# Side-chain replacements in a nanobody directed at a bacterial HIT domain-containing protein

Target, a bacterial HIT domain-containing protein: MSDCVFCKIISGDIPSHKLYEDDVTLAFLDIHPVNAGHVLIVPKAHFENFAQTPKETVAALMDLSQRLAPAVLKAVGADAFNLSTNNGRAAGQLIAHTHFHLIPRFPTDGHKMWHGSDEHQDFAAVALKIKECVGRSA

Starting nanobody (VHH), numbered sequentially along the chain: QVQLQESGGGLVQAGGSLRLSCAASAAIKSIDIVGWYRQAPGKERAAAAAAFSDGSTLAADSVKGRFTISRDNAKNTVYLQMNSLKPEDTAVYYCAAILYYENADFYWGQGTQVTVSS

Backbone model:
Amino acid sequence: MSDCVFCKIISGDIPSHKLYEDDVTLAFLDIHPVNAGHVLIVPKAHFENFAQTPKETVAALMDLSQRLAPAVLKAVGADAFNLSTNNGRAAGQLIAHTHFHLIPRFPTDGHKMWHGSDEHQDFAAVALKIKECVGRSA
Amino acid sequence: QVQLQESGGGLVQAGGSLRLSCAASAAIKSIDIVGWYRQAPGKERAAAAAAFSDGSTLAADSVKGRFTISRDNAKNTVYLQMNSLKPEDTAVYYCAAILYYENADFYWGQGTQVTVSS
């Protein structure tokens, strides 16, 4: 898409620090990183989010993520990382082009993770509703 | 929202040098990417060199080693030092800024002509 920043990075219209590129995927540095070595991993074809991304493309993104993680950790001296994808504005997706975040983590980096809650849930009812939706969408 | 003003273009013989300047209306240290693009006759506009907010830079393979981008944050000015110029470097050179990376919005200068005679 001509207005998508990741499509423009893929085409070279927007410069980036590229780490890996093949016919299907591109990996490059986030320029507003959570920590040193924060990598973005994207499909070259434009899909708006993870759920819309074809299976074979998801597999390519995961294969690349798995290969890159140890190299990135070694390069920045980290022994932990998050691999995440944000889908929808409420989950913090700002760019509507599927991307994985590979974020090196350090014991004292100060970044907070979300926590579970003790708020009451009706697990059986929620599980039933999810099972029904999964059966219907297949 | 960012105004960019190029200067320094002109006619130069092959092997010569020029320095282009781009004055910005906003603090360039807060701009995610600033750079120089060029459009040769009959060709599409393409990136020649870029500077990122962390101070790192990139140059296109065709100009690597010959062109150097730099910034002076106090003057809100981006420079392109162009050495060992070749006739194929003849183009209109545009200063460009991407204020916020996620918006993918370019701000462009008016362009300055560089002509390299053989």

All structures and binding effects described here are computed, and none has been measured experimentally.

## CDR3 at target Leu94

For Asn103Pro, the model expects binding to fall sharply from that of the starting design. Binder Asn103, in CDR3, has no consistent target partner. Proline reaches target Leu94, and binder Tyr100 and Tyr101 gain contacts, but binder Leu58, Ile98 and Ala104 lose their packing against target His17, Ile14 and Val5, respectively. The rigid proline may reshape the loop at the expense of the wider interface. The starting design remains the current lead.

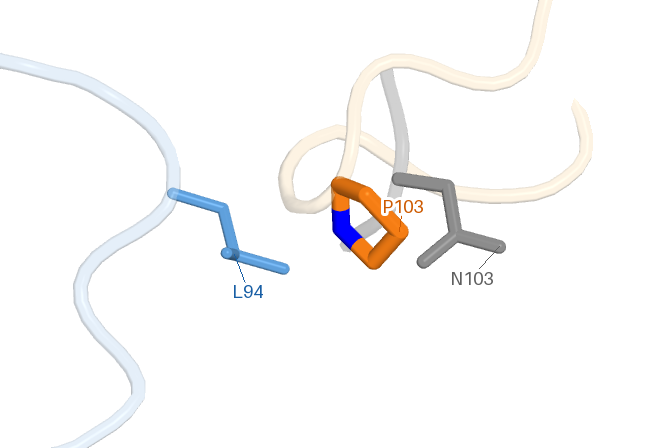
Asn103Pro near target Leu94, with the earlier binder overlaid on the new pose; close-ups show the old side chain in gray, the new in orange and target residues in blue. Throughout, dashed lines are the polar contacts of just the one model drawn; the description keeps to bonds found in a majority of the models.

## CDR1 and CDR2 at target His17 and His32

Introduced into CDR2, Ser56Ala is predicted to be a major setback for binding. Serine hydrogen-bonds to target His17, and alanine lacks its hydroxyl. The mutant cannot be placed reliably on the target, which suggests that this bond helps position the binder.

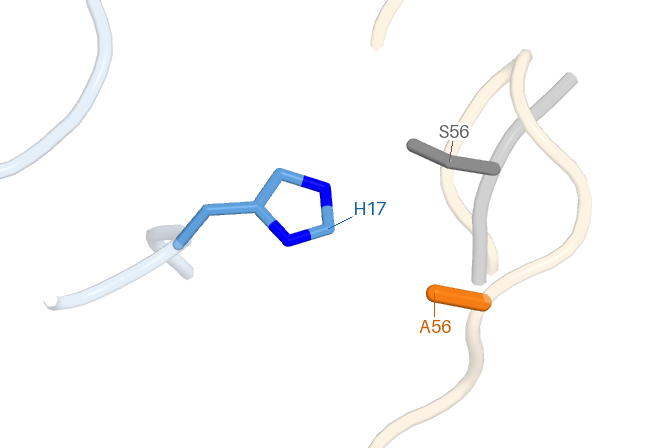
Ser56Ala beside target His17.

The Asp32Thr mutant, altered in CDR1, is predicted to bind less well than the current lead. Aspartate rests against target Ile31 and His32 and hydrogen-bonds to the histidine, whereas threonine retains only Ile31. Contacts elsewhere are both gained and lost, but removing a carboxylate suited to the imidazole ring is a plausible cause.

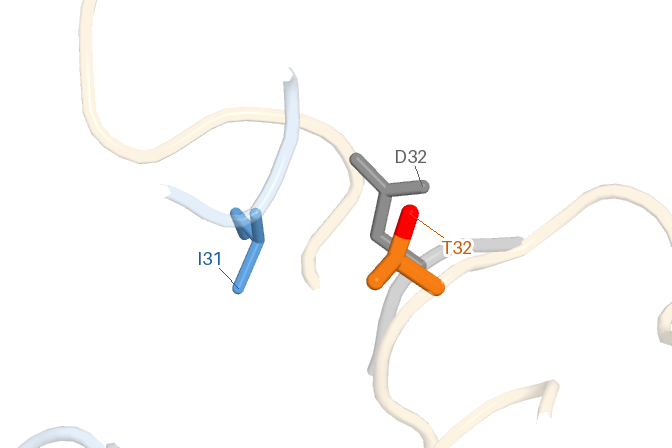
Asp32Thr near target Ile31, with the earlier binder overlaid on the new pose.

With Ser56Asn, the modeled interaction is severely undermined. Although polar, asparagine neither reproduces the hydrogen bond to target His17 nor finds another stable partner. Binder Asp32 also loses its packing against target His32, and binder Ala104 its backbone hydrogen bond to target Lys8. Polarity alone appears insufficient here.

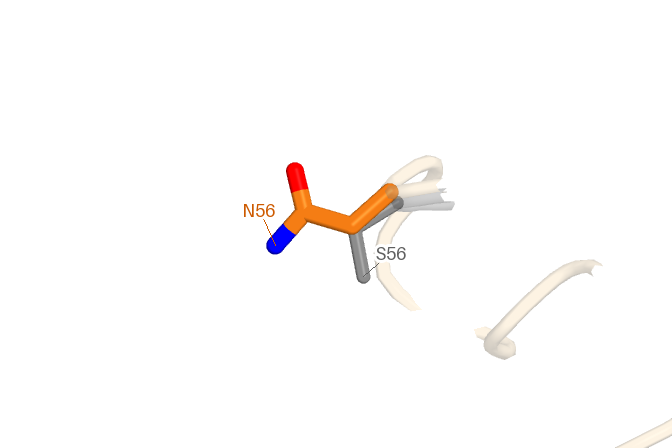
Ser56Asn, with the earlier binder overlaid on the new pose and no target residue near enough to draw.

For Ser56Gly, binding is expected to drop steeply. The side chain that bonds to target His17 is gone, and the model finds no dependable binding arrangement. Together, alanine, asparagine and glycine suggest that this site needs the reach and geometry of the serine hydroxyl.

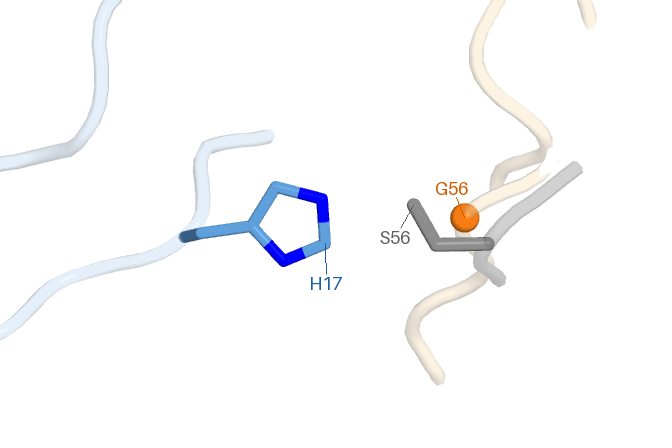
Ser56Gly beside target His17.

Phe52Lys, also in CDR2, is a large setback for predicted binding. The phenyl ring spans target Pro15, Ser16, His17 and Ile31, while the lysine mutant's position on the target is uncertain. A flexible, charged chain probably cannot replace this broad nonpolar surface.

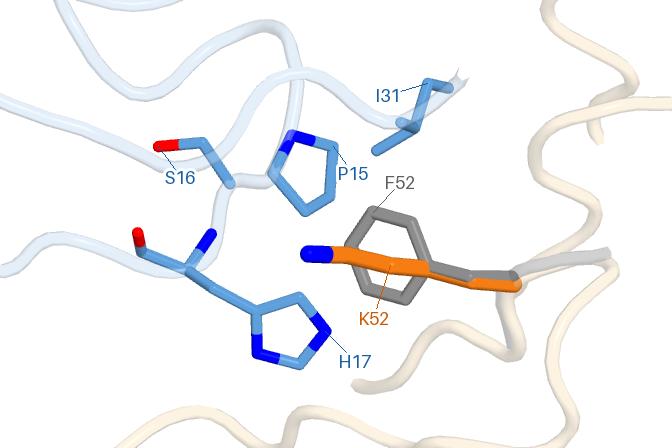
Phe52Lys overlaid on the earlier design's pose, with target Pro15, Ser16, His17 and Ile31.

Compared with the current lead, the Ser53Ile mutant is judged better in predicted binding. Serine at this CDR2 position makes no lasting contact, whereas isoleucine lies against target His32, and the other contacts are unchanged. The branched hydrocarbon probably covers histidine surface that serine leaves exposed. This mutant becomes the current lead.

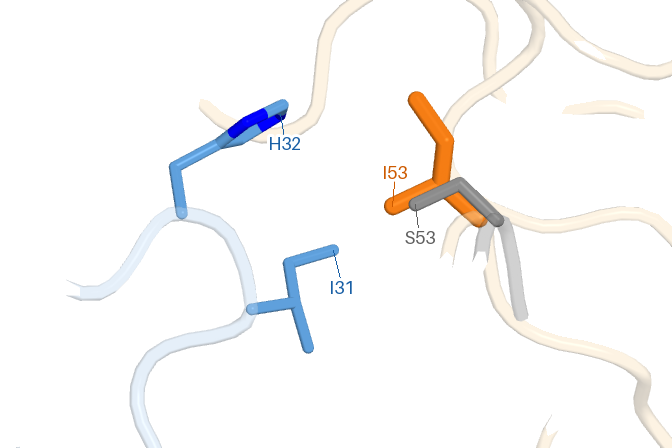
Ser53Ile with target Ile31 and His32.

## CDR3 and CDR1 around target Val5, Ile14 and Ile31

With Tyr101Gly, the modeled interaction is reinforced. Tyrosine contacts target Val5, Ile9 and Ile31, while glycine only grazes target Val5 and Ile95. However, neighboring binder Tyr100 takes over Val5 and Ile31, and binder Glu102 forms a salt bridge with Arg89 in a target helix. Binder Asp32, Ile33 and Ala104 give up packing against target His32, Ile31 and Val5, respectively. Glycine may supply the room and flexibility for CDR3 to settle more favorably. The current lead now carries Ser53Ile+Tyr101Gly.

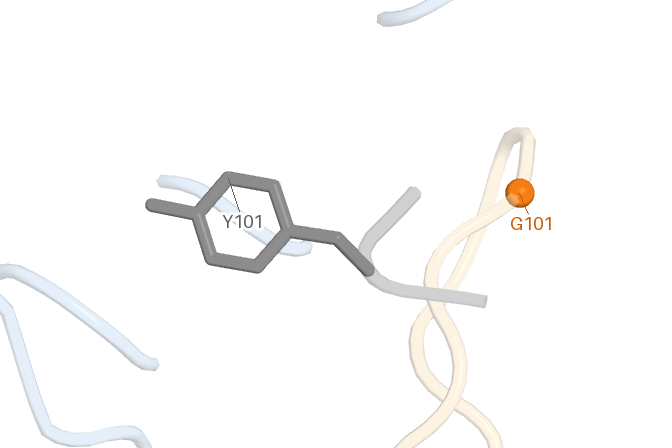
Tyr101Gly, with the earlier binder overlaid on the new pose and no target residue near enough to draw.

For Asp32Leu, the model expects much weaker binding. In the current lead, aspartate touches target Ile31 and still hydrogen-bonds to target His32. Leucine has a similar branched shape but cannot form that bond, and the mutant yields no reliable complex. This again points to the carboxylate.

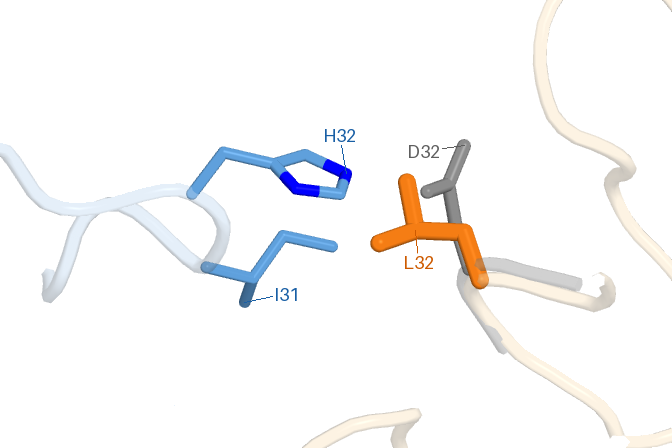
Asp32Leu overlaid on the earlier design's pose, with target Ile31 and His32.

Introduced into CDR3, Ile98Leu is a predicted setback for binding. Both isomers sit against target Ile14, and no other contact changes, so the contacts do not explain the difference. The position of the side-chain branch may affect the fit.

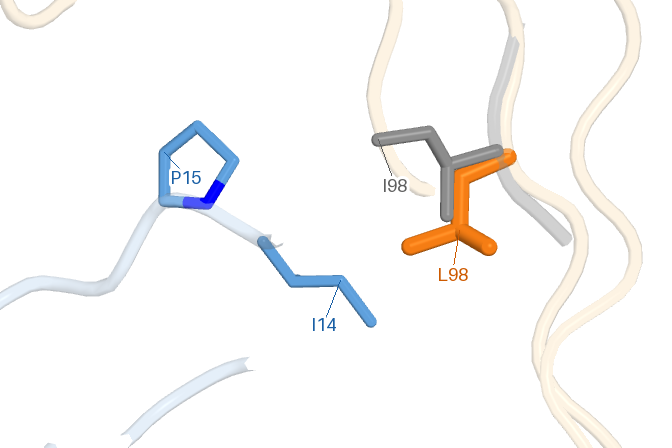
Ile98Leu with target Ile14 and Pro15.

## The target's N-terminal region and the Ile31–His32 loop

The Phe52Tyr mutant is predicted to bind far less well than the current lead. Tyrosine keeps the packing against target Pro15, His17 and Ile31, loses that against Ser16, and hydrogen-bonds to the backbone of Pro15 and Ser16. Binder Leu58 also reaches target Pro15. These contacts do not readily explain so large a decline; burying the hydroxyl may cost more than its bonds return.

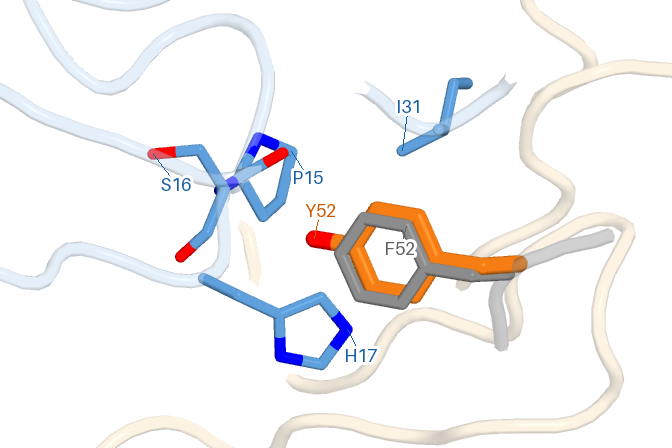
Phe52Tyr with target Pro15, Ser16, His17 and Ile31.

Asn103Ser leaves the modeled interaction essentially undisturbed. In the current lead, asparagine rests against target Asp3, whereas serine merely brushes target Val5. The Asp3 contact thus seems dispensable, consistent with the earlier proline acting through the backbone. Asparagine is retained.

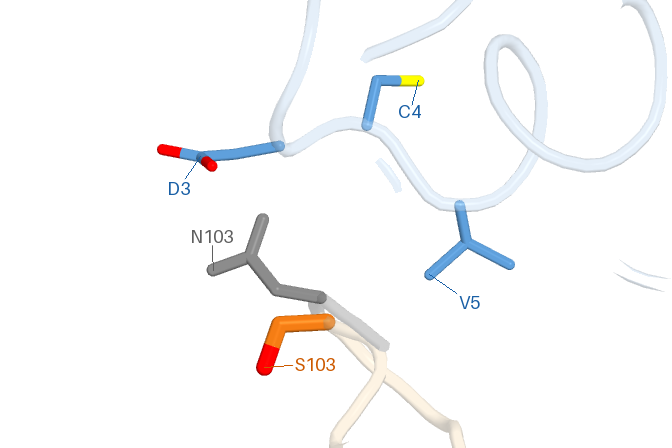
Asn103Ser with target Asp3, Cys4 and Val5.

For Asp32His, binding is expected to fall. The introduced histidine keeps the contact with target Ile31 but loses the hydrogen bond to target His32. Binder Ile53 also parts from target His32, although binder Ile33 gains target Pro15. Like threonine and leucine, histidine seems unable to stand in for the carboxylate.

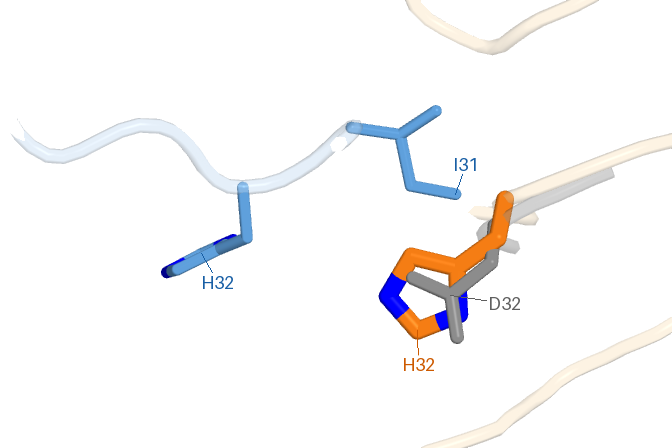
Binder Asp32His with target Ile31 and His32.

Placed in the current lead, Ile53Phe sets predicted binding back. Phenylalanine preserves the contact with target His32 and adds target Ile31, so lost contacts are not the explanation. The site may suit a medium-sized aliphatic group better than either a small serine or a bulky ring.

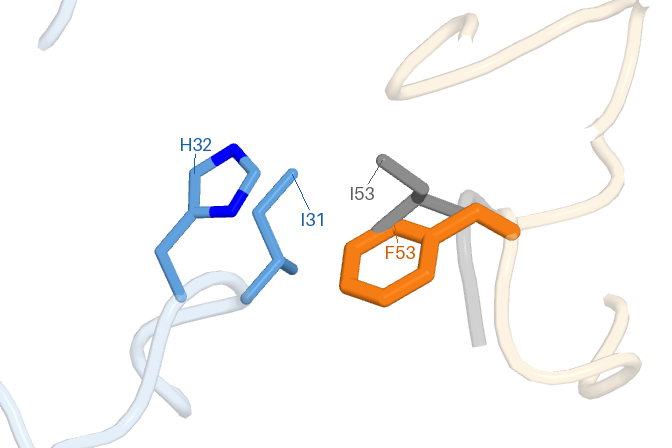
Ile53Phe with target Ile31 and His32.

## The nonpolar patch at target Ile14 and Pro15

Against the current lead, the Ile98Met mutant is judged worse in computed binding. Methionine contacts target Pro15 in place of Ile14, while binder Ile33 and Ala104 gain target Pro15 and Lys8, respectively. Taken with the leucine mutant, this suggests that the β-branched shape of isoleucine matters beyond its hydrophobicity.

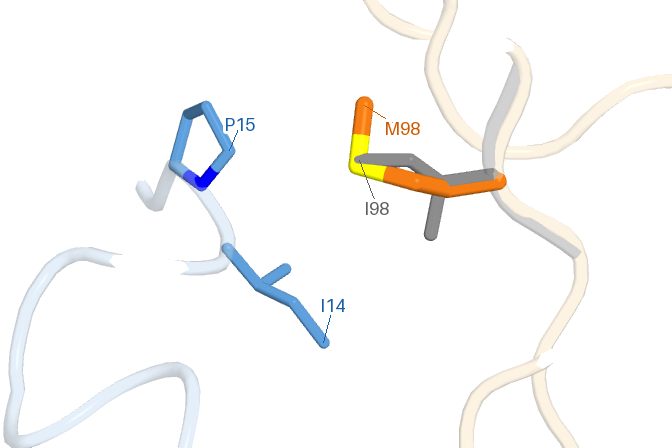
Ile98Met with target Ile14 and Pro15.

With Tyr100Phe, the predicted interaction is about the same. Either ring at this CDR3 position covers target Val5, Ile14 and Ile31, so the hydroxyl appears to contribute little. Binder Asp32 and Phe106 lose packing against target Ile31 and Lys8, respectively, without evident net cost. The current lead keeps tyrosine.

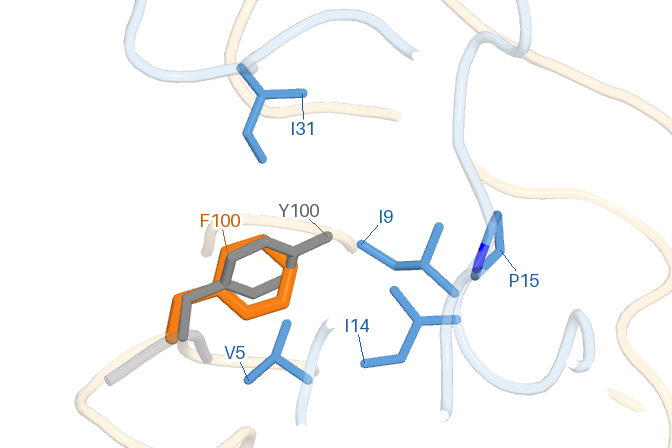
Tyr100Phe with target Val5, Ile9, Ile14, Pro15 and Ile31.

For Ala50Asp, the model expects binding to fall greatly. The methyl group of this CDR2 alanine meets target Pro15, and with aspartate no trustworthy placement emerges. A larger, charged group is probably costly to bury against the nonpolar proline ring. Alanine is retained.

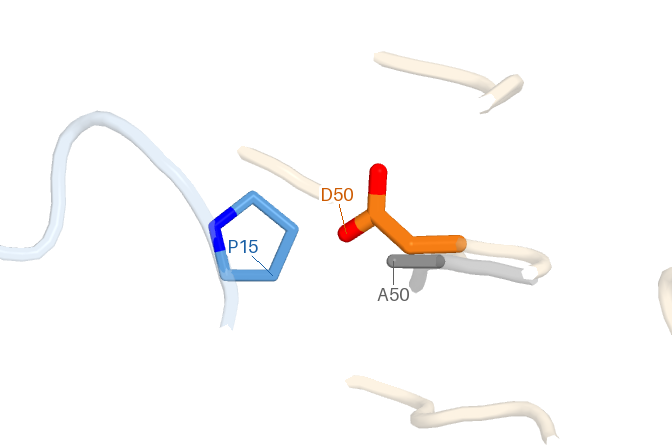
Ala50Asp beside target Pro15.

## The interface as a whole

The best design overall carries Ser53Ile+Tyr101Gly. Its interface is modeled with confidence, and its predicted binding is far better than that of the starting nanobody.

Final sequence: QVQLQESGGGLVQAGGSLRLSCAASAAIKSIDIVGWYRQAPGKERAAAAAAFIDGSTLAADSVKGRFTISRDNAKNTVYLQMNSLKPEDTAVYYCAAILYGENADFYWGQGTQVTVSS

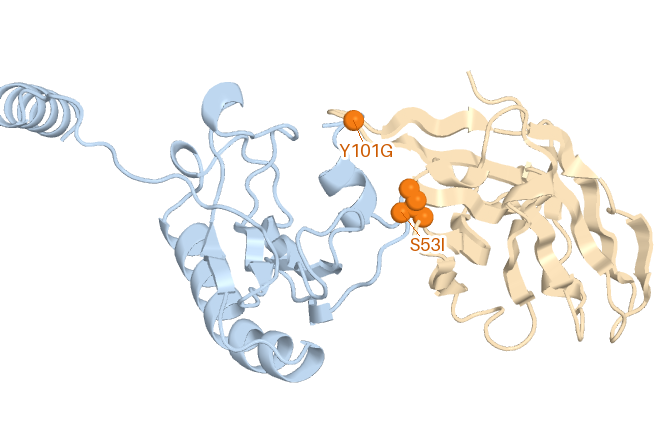
The final complex, with the target in pale blue, the binder in pale orange and the Ser53Ile+Tyr101Gly replacements as orange spheres.

The predictions favor a binder that covers the target's loops at Ile14–His17 and Ile31–His32 with closely fitted nonpolar side chains. On the binder, these are a small Ala50 against target Pro15, an unsubstituted Phe52 ring spanning both loops, Ile53 against target His32 and Ile98 against target Ile14. Either tyrosine or phenylalanine serves at binder position 100, where the ring covers target Val5, Ile14 and Ile31 when glycine occupies binder position 101.

They also favor specific polar partners for the target's histidines: binder Asp32 for His32 and binder Ser56 for His17. The salt bridge from binder Glu102 to target Arg89, the hydrogen bond from framework Tyr37 to the target Asp13 backbone, and the packing of binder Phe106 against target Lys8 and Ile14 are present in the final model, but their individual contributions are untested.

The predictions argue against charge at binder positions 50 and 52, a ring hydroxyl at 52, phenylalanine at 53, leucine or methionine at 98, proline at 103 and the loss of either histidine partner. On this surface, additional contacts do not by themselves improve predicted binding; side-chain shape and well-placed polar groups appear to matter more.